Substitutions in a minibinder against a HicA family toxin

The target is a type II toxin-antitoxin system HicA family toxin from Chitinophaga.

Target sequence: MKQTTDYGEDVSLEMLRAFLIRKGYRFRLVSGGHEQWTAREGMRPVVLSRLTDPVPPFIIMQALRAIGVPREDLEDYLSGY

Starting binder sequence: MVEKVWESPKTIYYQVPLPYRNKKGEVKIVNANLAIHRLPDGYIVSIFDEDGNIWLPGRKIPKKSIEEIVDELVEILEEKLAQQ

Co-folded model of the target and the binder:
Amino acid sequence: MKQTTDYGEDVSLEMLRAFLIRKGYRFRLVSGGHEQWTAREGMRPVVLSRLTDPVPPFIIMQALRAIGVPREDLEDYLSGY
Amino acid sequence: MVEKVWESPKTIYYQVPLPYRNKKGEVKIVNANLAIHRLPDGYIVSIFDEDGNIWLPGRKIPKKSIEEIVDELVEILEEKLAQQ
């Protein structure tokens, strides 16, 4: 069953948060319905919206680029979630 | 230029490319997201970019046209960039 051909699967906000934790990120602050997640010095923060679930694909791509990992890493994680 | 990049019944996202120079002196494009979330009596709007900077924390605003909201968000972003 196919709702979005470009993506194949929805990524929930909860799933993406868990992935961030796996990658060494920790929740730092909330601002007006948004979360900032940070890791060790030198790593780019990731901002997520609490108001948008499942996570829009373009936001997922932004997060992956910020973390510095390929999409395959997320897909592997989700396969064992 | 500002482009709509995502839309659902409750949420609209626009993006604005921001040129910026990294530590190596290279000019790179970092997209700023203009998020518009629908409420029964207005919207919550915010601006954050793909490097994790929050330019405008969520702000509740009354009903007005999406075009007006987008224009206002762009102006806010431009003002904050000028302060850099």

All structures here are computed, and the effect of each sequence change is inferred from these predictions rather than measured.

The first variant carries G52F, in a binder loop where Gly52 makes a backbone hydrogen bond to the target's Gln36. Predicted binding deteriorates sharply, and the starting design remains the current lead. The variant has no reliable pose. Glycine allows close approach and unusual backbone angles, and a phenyl ring probably interferes with one or both.

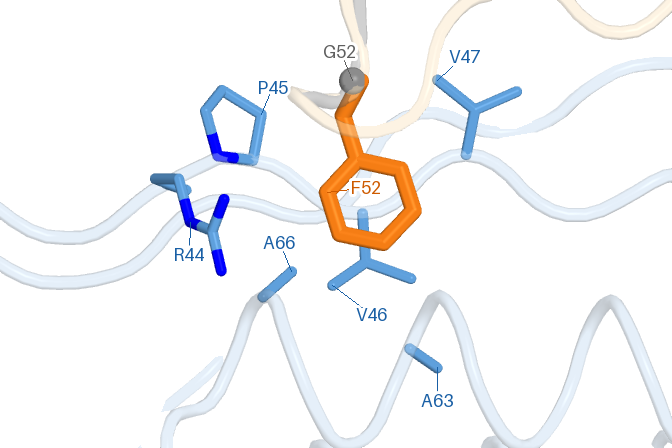
G52F laid onto the earlier design's pose near target Arg44, Pro45 and Val47, with the old side chain gray, the new one orange and target residues blue. These views use one predicted model apiece and draw its polar contacts as dashes; the description keeps to bonds found in a majority of the models.

Y13F and P57E come together. Binder Tyr13, on the second strand, hydrogen-bonds to target Thr52 and rests against Thr52 and Phe58, while the binder's loop residue Pro57 touches target Ser31. The pair seems inconsequential for predicted binding and is not kept. Phe13 loses the hydrogen bond but keeps the packing and adds target Pro56, and Glu57 hydrogen-bonds to Ser31. The ring may matter more than its hydroxyl, or the two changes may cancel.

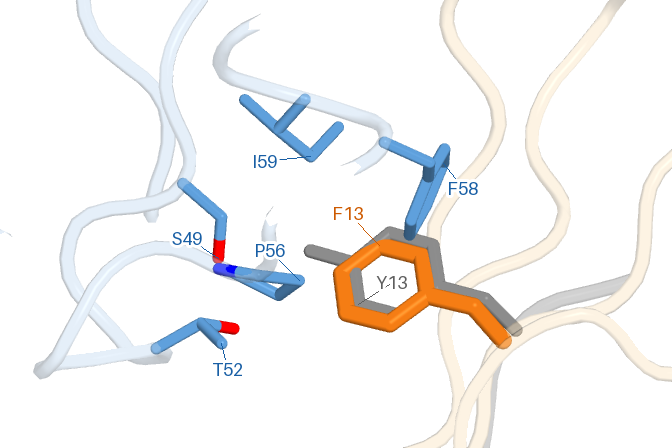
Y13F with target Ser49, Thr52, Pro56, Phe58 and Ile59.

H37T changes a histidine on the binder's third strand that lies against target Leu51. In a word, the prediction is neutral, and the current lead stays. Thr37 still reaches Leu51, which suggests that this contact needs no imidazole ring.

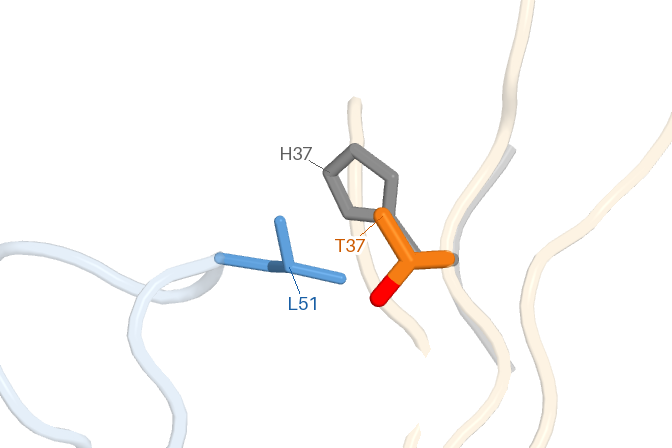
H37T with target Leu51.

I54S replaces a binder loop isoleucine that packs against target Val47. Predicted binding is lower, so Ile54 is retained. Ser54 makes no lasting contact. The hydrogen bonds from binder Tyr13 to target Thr52 and binder Ser46 to target His34 also disappear, as does binder Phe48's packing on target Ile59. The isoleucine likely helps seat the wider interface in a way that a small polar residue cannot.

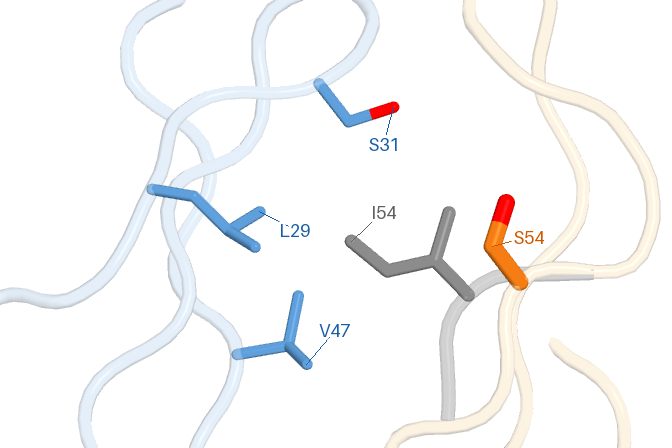
I54S with target Leu29, Ser31 and Val47.

W6R sits on the binder's first strand, where Trp6 covers target Pro56, Pro57 and Phe58. Binding-wise, the variant is predicted to be severely impaired, and it is dropped. No dependable arrangement of the complex emerges. Prolines and a phenyl ring suit a broad aromatic partner, and a flexible, charged arginine is probably a poor stand-in.

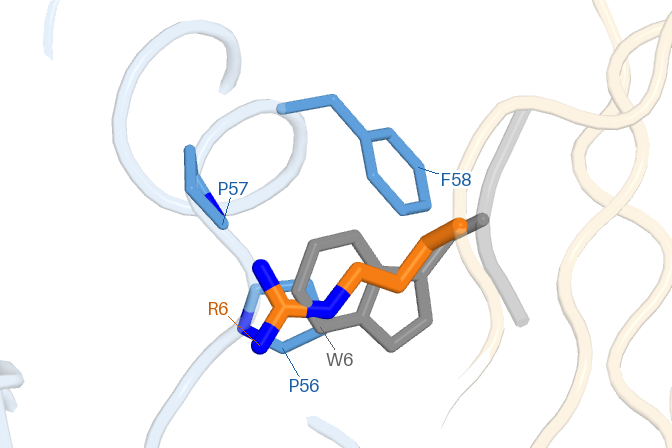
W6R with target Pro56, Pro57 and Phe58.

N31Q lengthens a third-strand binder residue that only grazes target Gln62. The computed verdict is inconsequential, and the current lead is unchanged. Gln31 makes just as little contact, so exchanging these amides at the edge of the interface apparently matters little.

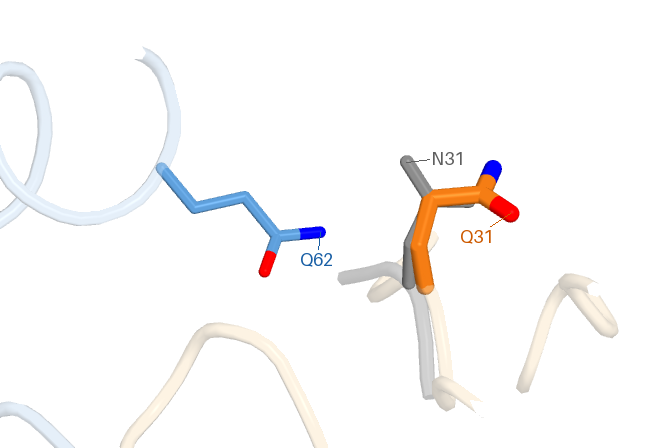
N31Q with target Gln62.

The next variant combines Y13V and E50Y. Binder Tyr13 engages target Thr52 and Phe58, and the binder's loop residue Glu50 lies against target Gln62 and forms a salt bridge with Arg65. Predicted binding deteriorates greatly, and neither substitution is kept. The pose is too uncertain to read contacts from. Losing the ring, losing the charge, or both could be responsible.

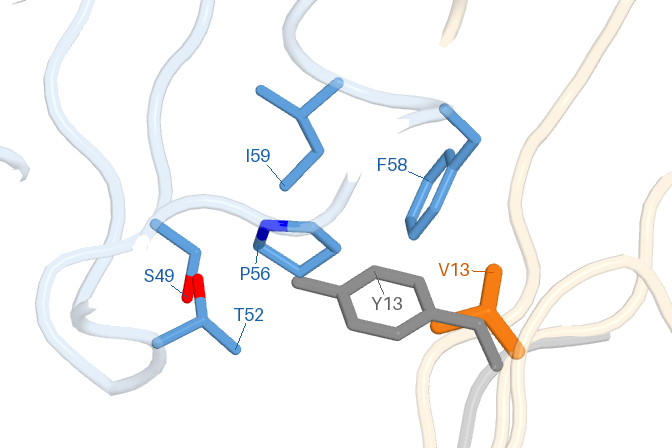
Y13V with target Ser49, Thr52, Pro56, Phe58 and Ile59.

A82S alters an alanine in the binder's helix that has no stable contact with the target. Placed in the current lead, it appears to make no difference to predicted binding, and it is not adopted. Ser82 is likewise out of contact, which probably explains the indifference.

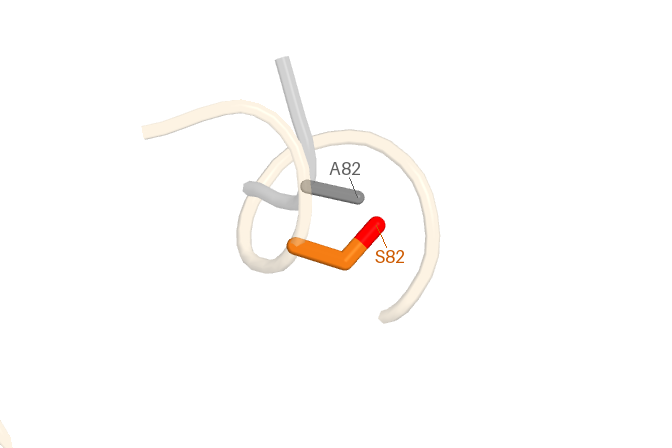
A82S, with no target residue close enough to draw.

Y13R is paired with D51Y. Binder Tyr13 again starts against target Thr52 and Phe58, and the binder's loop residue Asp51 forms a salt bridge with target Arg44. The prediction, summed up, is much worse, and the current lead holds. No trustworthy pose results. Once more an aromatic ring and an acidic partner for a target arginine are removed together, so their shares cannot be separated.

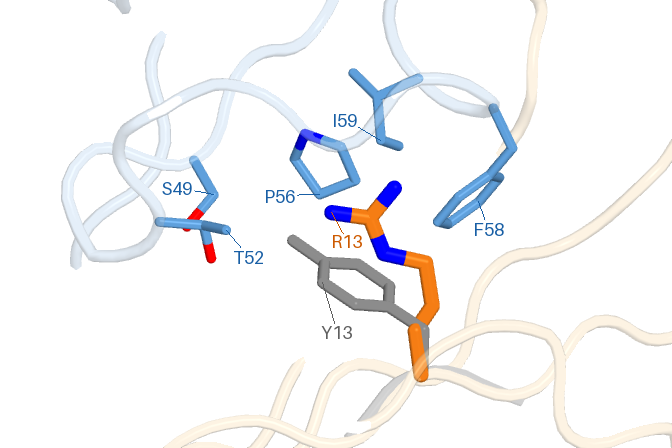
Y13R laid onto the earlier design's pose, with target Ser49, Thr52, Pro56, Phe58 and Ile59.

H37L comes with G58A. Binder His37 touches target Leu51, and the binder's loop residue Gly58 skims target Ser31 and Gly32. For this pair, computed binding is lower, and both are set aside. Leu37 keeps the Leu51 contact, while Ala58 packs against Gly32 and makes a backbone-to-backbone hydrogen bond with it. These contacts do not explain the decline, and neither substitution is tested alone.

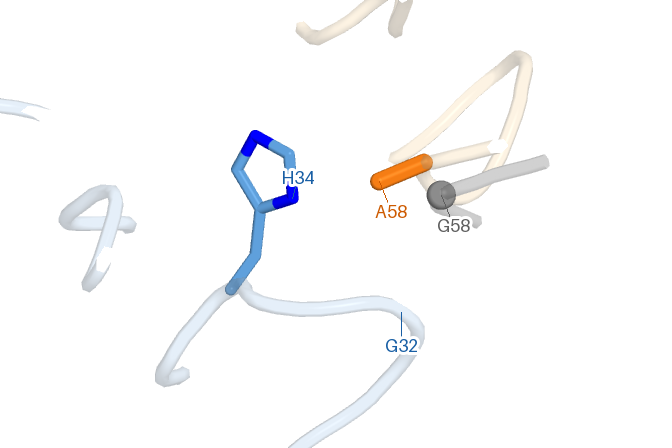
G58A with target Gly32 and His34.

T11S and P17E both fall on the binder's second strand. Thr11 brushes target Leu51 and Thr52, and Pro17 has no consistent target contact. In predicted binding, the variant is improved, and it becomes the current lead with both substitutions. Ser11 remains marginal and Glu17 stays out of contact, so the contacts offer no explanation. Removing a proline could regularize the strand, but neither change can be credited separately.

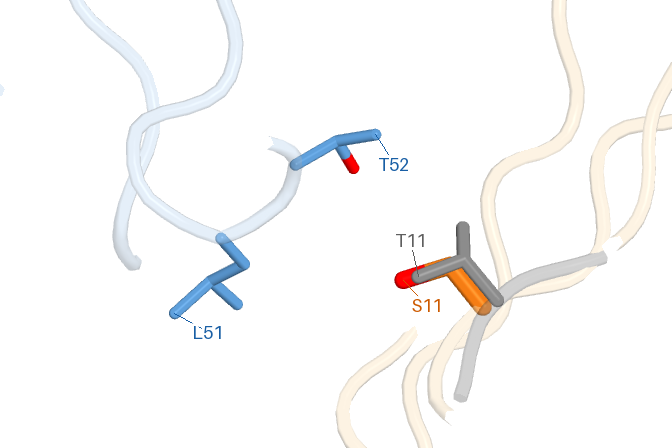
T11S with target Leu51 and Thr52.

N33D is on the binder's third strand, where Asn33 in the current lead packs against target Phe58 and hydrogen-bonds to Gln62. The computed verdict is strongly detrimental, and Asn33 stays. Asp33 keeps the Gln62 bond but loses the Phe58 packing. Since the shape hardly changes, the likely cost is a negative charge partly buried beside a nonpolar ring.

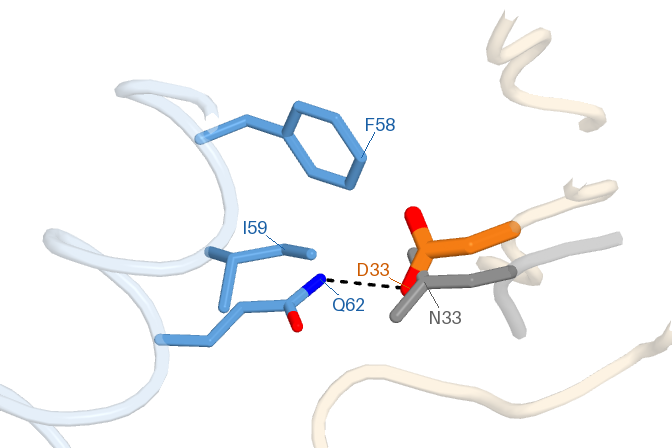
N33D with target Phe58, Ile59 and Gln62.

A35E lies further along that strand, where binder Ala35 scarcely reaches target His34. Predicted binding improves, and A35E joins the current lead. Glu35 hydrogen-bonds to target His34 and Ser49 and packs against Leu51. Elsewhere, binder Ser11 gains a hydrogen bond to target Thr52, binder Glu50 gains a backbone hydrogen bond to target Arg44, and binder Pro57 settles against target Ser31. The longer side chain seems to span a gap to polar groups that alanine leaves unpartnered.

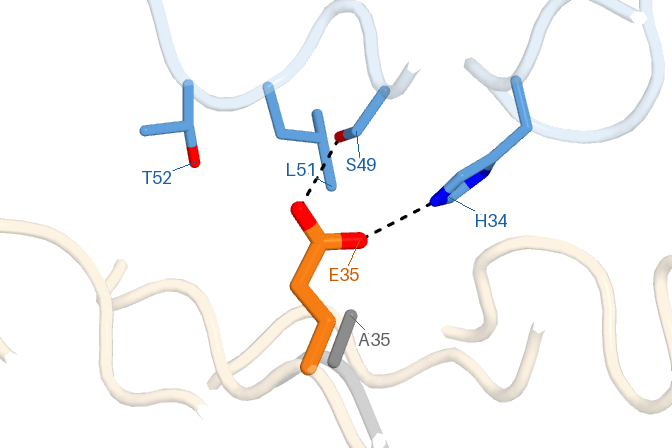
A35E with target His34, Ser49, Leu51 and Thr52.

W6L returns to binder Trp6, which now contacts target Thr52, Pro56, Pro57 and Phe58. The substitution looks highly unfavorable to predicted binding and is discarded. Leu6 reaches only Pro56 and Phe58. Binder Asn33 also comes off Phe58, although binder Glu50 picks up a hydrogen bond to target Gln62. Taken with W6R, this suggests that the site needs the indole's breadth and that hydrophobicity alone is insufficient.

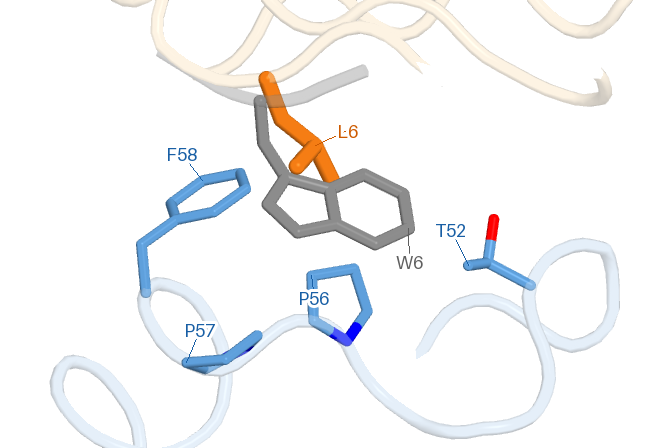
W6L with target Thr52, Pro56, Pro57 and Phe58.

E35M and E50Q are made together. Binder Glu35 bonds to target His34 and Ser49 and touches Leu51. Binder Glu50 now forms salt bridges with target Arg44 and Arg65, bonds to Arg44 through the backbone and lies against Gln62. In a word, the prediction is worse, and both glutamates are retained. Met35 only grazes its surroundings, Gln50 keeps just the Gln62 packing, and binder Ser11 loses its bond to target Thr52. Either set of lost polar contacts could account for the drop.

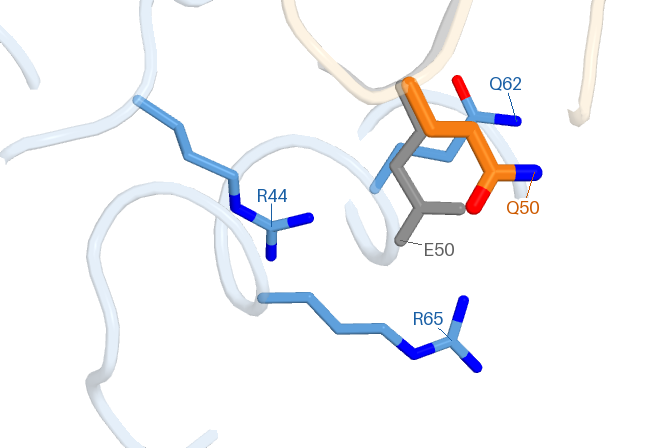
E50Q with target Arg44, Gln62 and Arg65.

E50Y now appears alone, replacing the binder glutamate that engages target Arg44, Arg65 and Gln62. Predicted binding is far lower, and the current lead stands. Tyr50 packs against Gln62 but engages neither arginine, and binder Asn33 loses its contact with target Phe58. The site probably wants a negative charge, with the ring's bulk perhaps adding a penalty. E50Y may therefore be enough to explain the earlier result with Y13V, leaving valine's effect unknown.

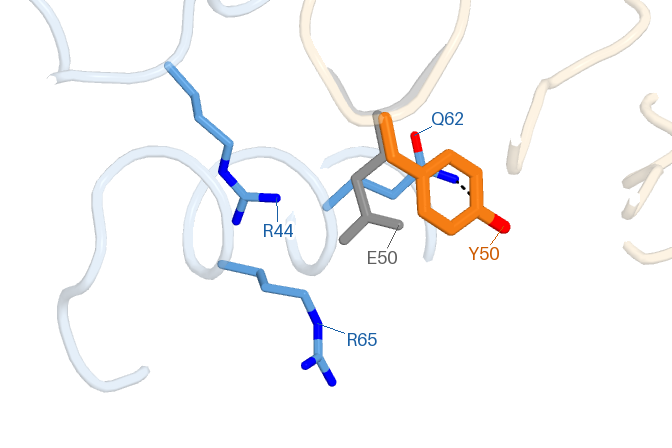
E50Y with target Arg44, Gln62 and Arg65.

E35M is next combined with S46D. Binder Glu35 contacts target His34, Ser49 and Leu51, and Ser46, on the binder's fourth strand, hydrogen-bonds to the same His34. The variant's modelled binding is heavily impaired, and it is not carried forward. Asp46 bonds to and packs against His34, but Met35 merely skims Leu51. Binder Ser11 loses its bond to target Thr52, and binder Gly58 loses a backbone bond to target Gly32. A short acid at 46 apparently cannot replace Glu35, and it may carry a cost of its own.

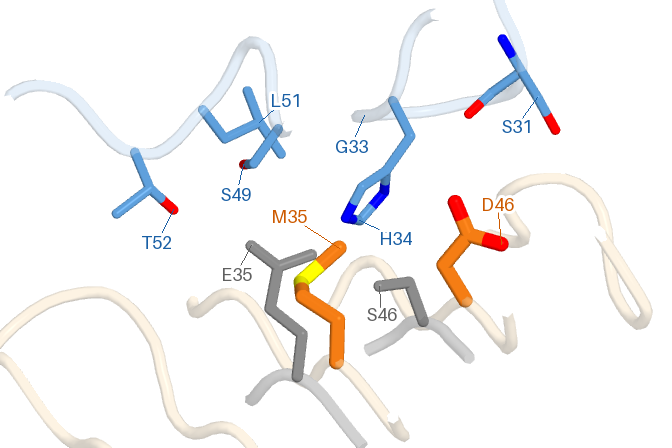
E35M and S46D with target Gly33, His34, Ser49 and Leu51.

I54N revisits the binder isoleucine that rests on target Val47. The computed verdict is strongly detrimental, so Ile54 stays. Asn54 leaves Val47 to bond with and pack against target His34. Binder Glu50 gains packing on target Arg65 but loses its backbone bond to Arg44, and binder Pro57 lifts off target Ser31. As with serine, a polar residue seems unable to replace the nonpolar contact, even when it finds a hydrogen bond.

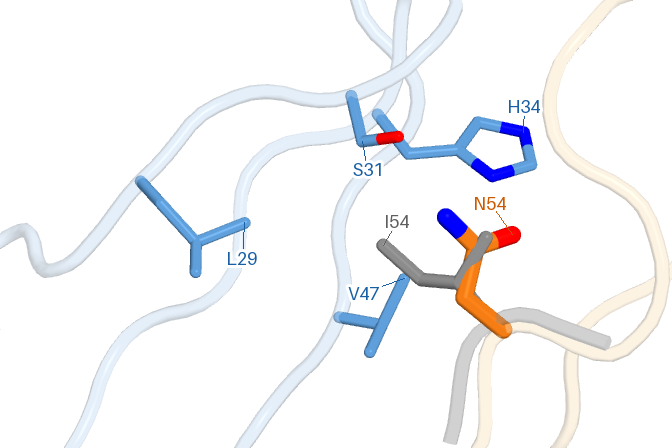
I54N with target Leu29, Ser31, His34 and Val47.

S46Q lengthens binder Ser46, whose contact is a hydrogen bond to target His34. Predicted binding improves, and this variant becomes the current lead. Gln46 hydrogen-bonds to target His34, Ser49 and the backbone of Gly33, and packs against Gly33, His34 and Leu51. Binder Tyr13 gains a bond to target Ser49, and binder Glu50 one to target Gln62. In exchange, binder Trp6 loses target Pro57, binder Ser11 loses its bond to target Thr52, and binder Glu35 loses target Leu51. A long, neutral amide that both donates and accepts hydrogen bonds likely fills this site better than serine, without putting a second charge near Glu35.

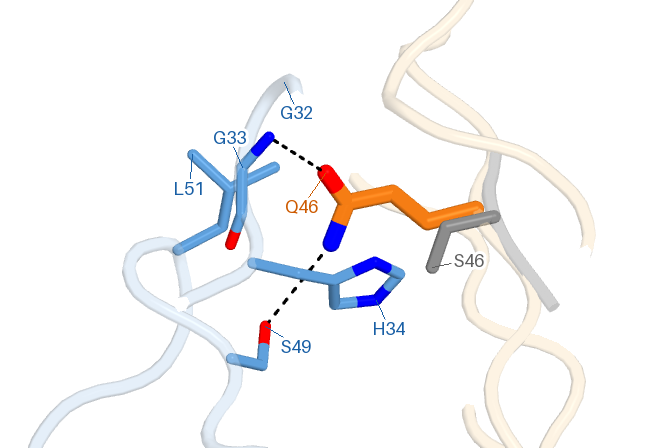
S46Q with target Gly32, Gly33, His34, Ser49 and Leu51.

The best design overall carries T11S, P17E, A35E and S46Q. It is predicted to bind far better than the starting design, and its interface is modelled with confidence.

Final binder sequence: MVEKVWESPKSIYYQVELPYRNKKGEVKIVNANLEIHRLPDGYIVQIFDEDGNIWLPGRKIPKKSIEEIVDELVEILEEKLAQQ

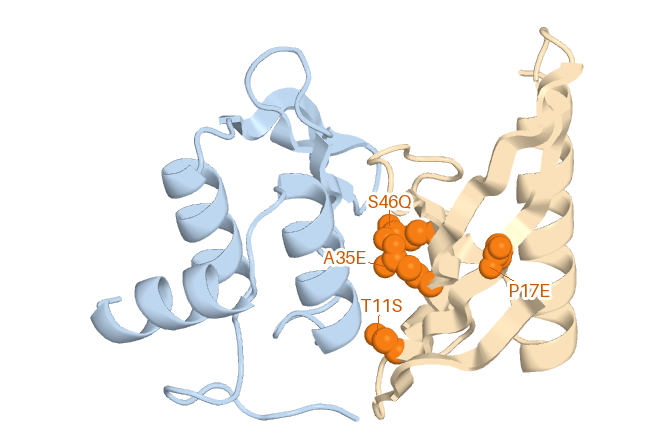
The whole final complex, with the target pale blue, the binder pale orange and side chains that differ from the start as orange spheres.

Against this target, the predictions favor broad nonpolar cover for the patch around its Pro56 and Phe58. The binder supplies this with tryptophan at 6 and an aromatic ring at 13, though the latter is only varied alongside other substitutions. Neutral asparagine is favored at neighboring binder position 33, facing target Gln62. Around target His34 and Ser49, the predictions favor long side chains that can hydrogen-bond, namely glutamate at binder position 35 and glutamine at 46. Target Val47 is best met by nonpolar isoleucine at binder position 54, together with binder Phe48, which is never varied. Target Arg44 and Arg65 appear to want acidic partners at binder positions 50 and, less certainly, 51, followed by glycine at 52.

The predictions disfavor leucine or arginine at binder position 6, aspartate at 33, loss of the acid at 50, a bulky ring at 52 and small polar residues at 54. Binder positions 31, 37 and 82 tolerate the single substitutions tried. A new hydrogen bond is not enough for a predicted gain, and it seems to help most when the nonpolar core and the charge pairing are preserved.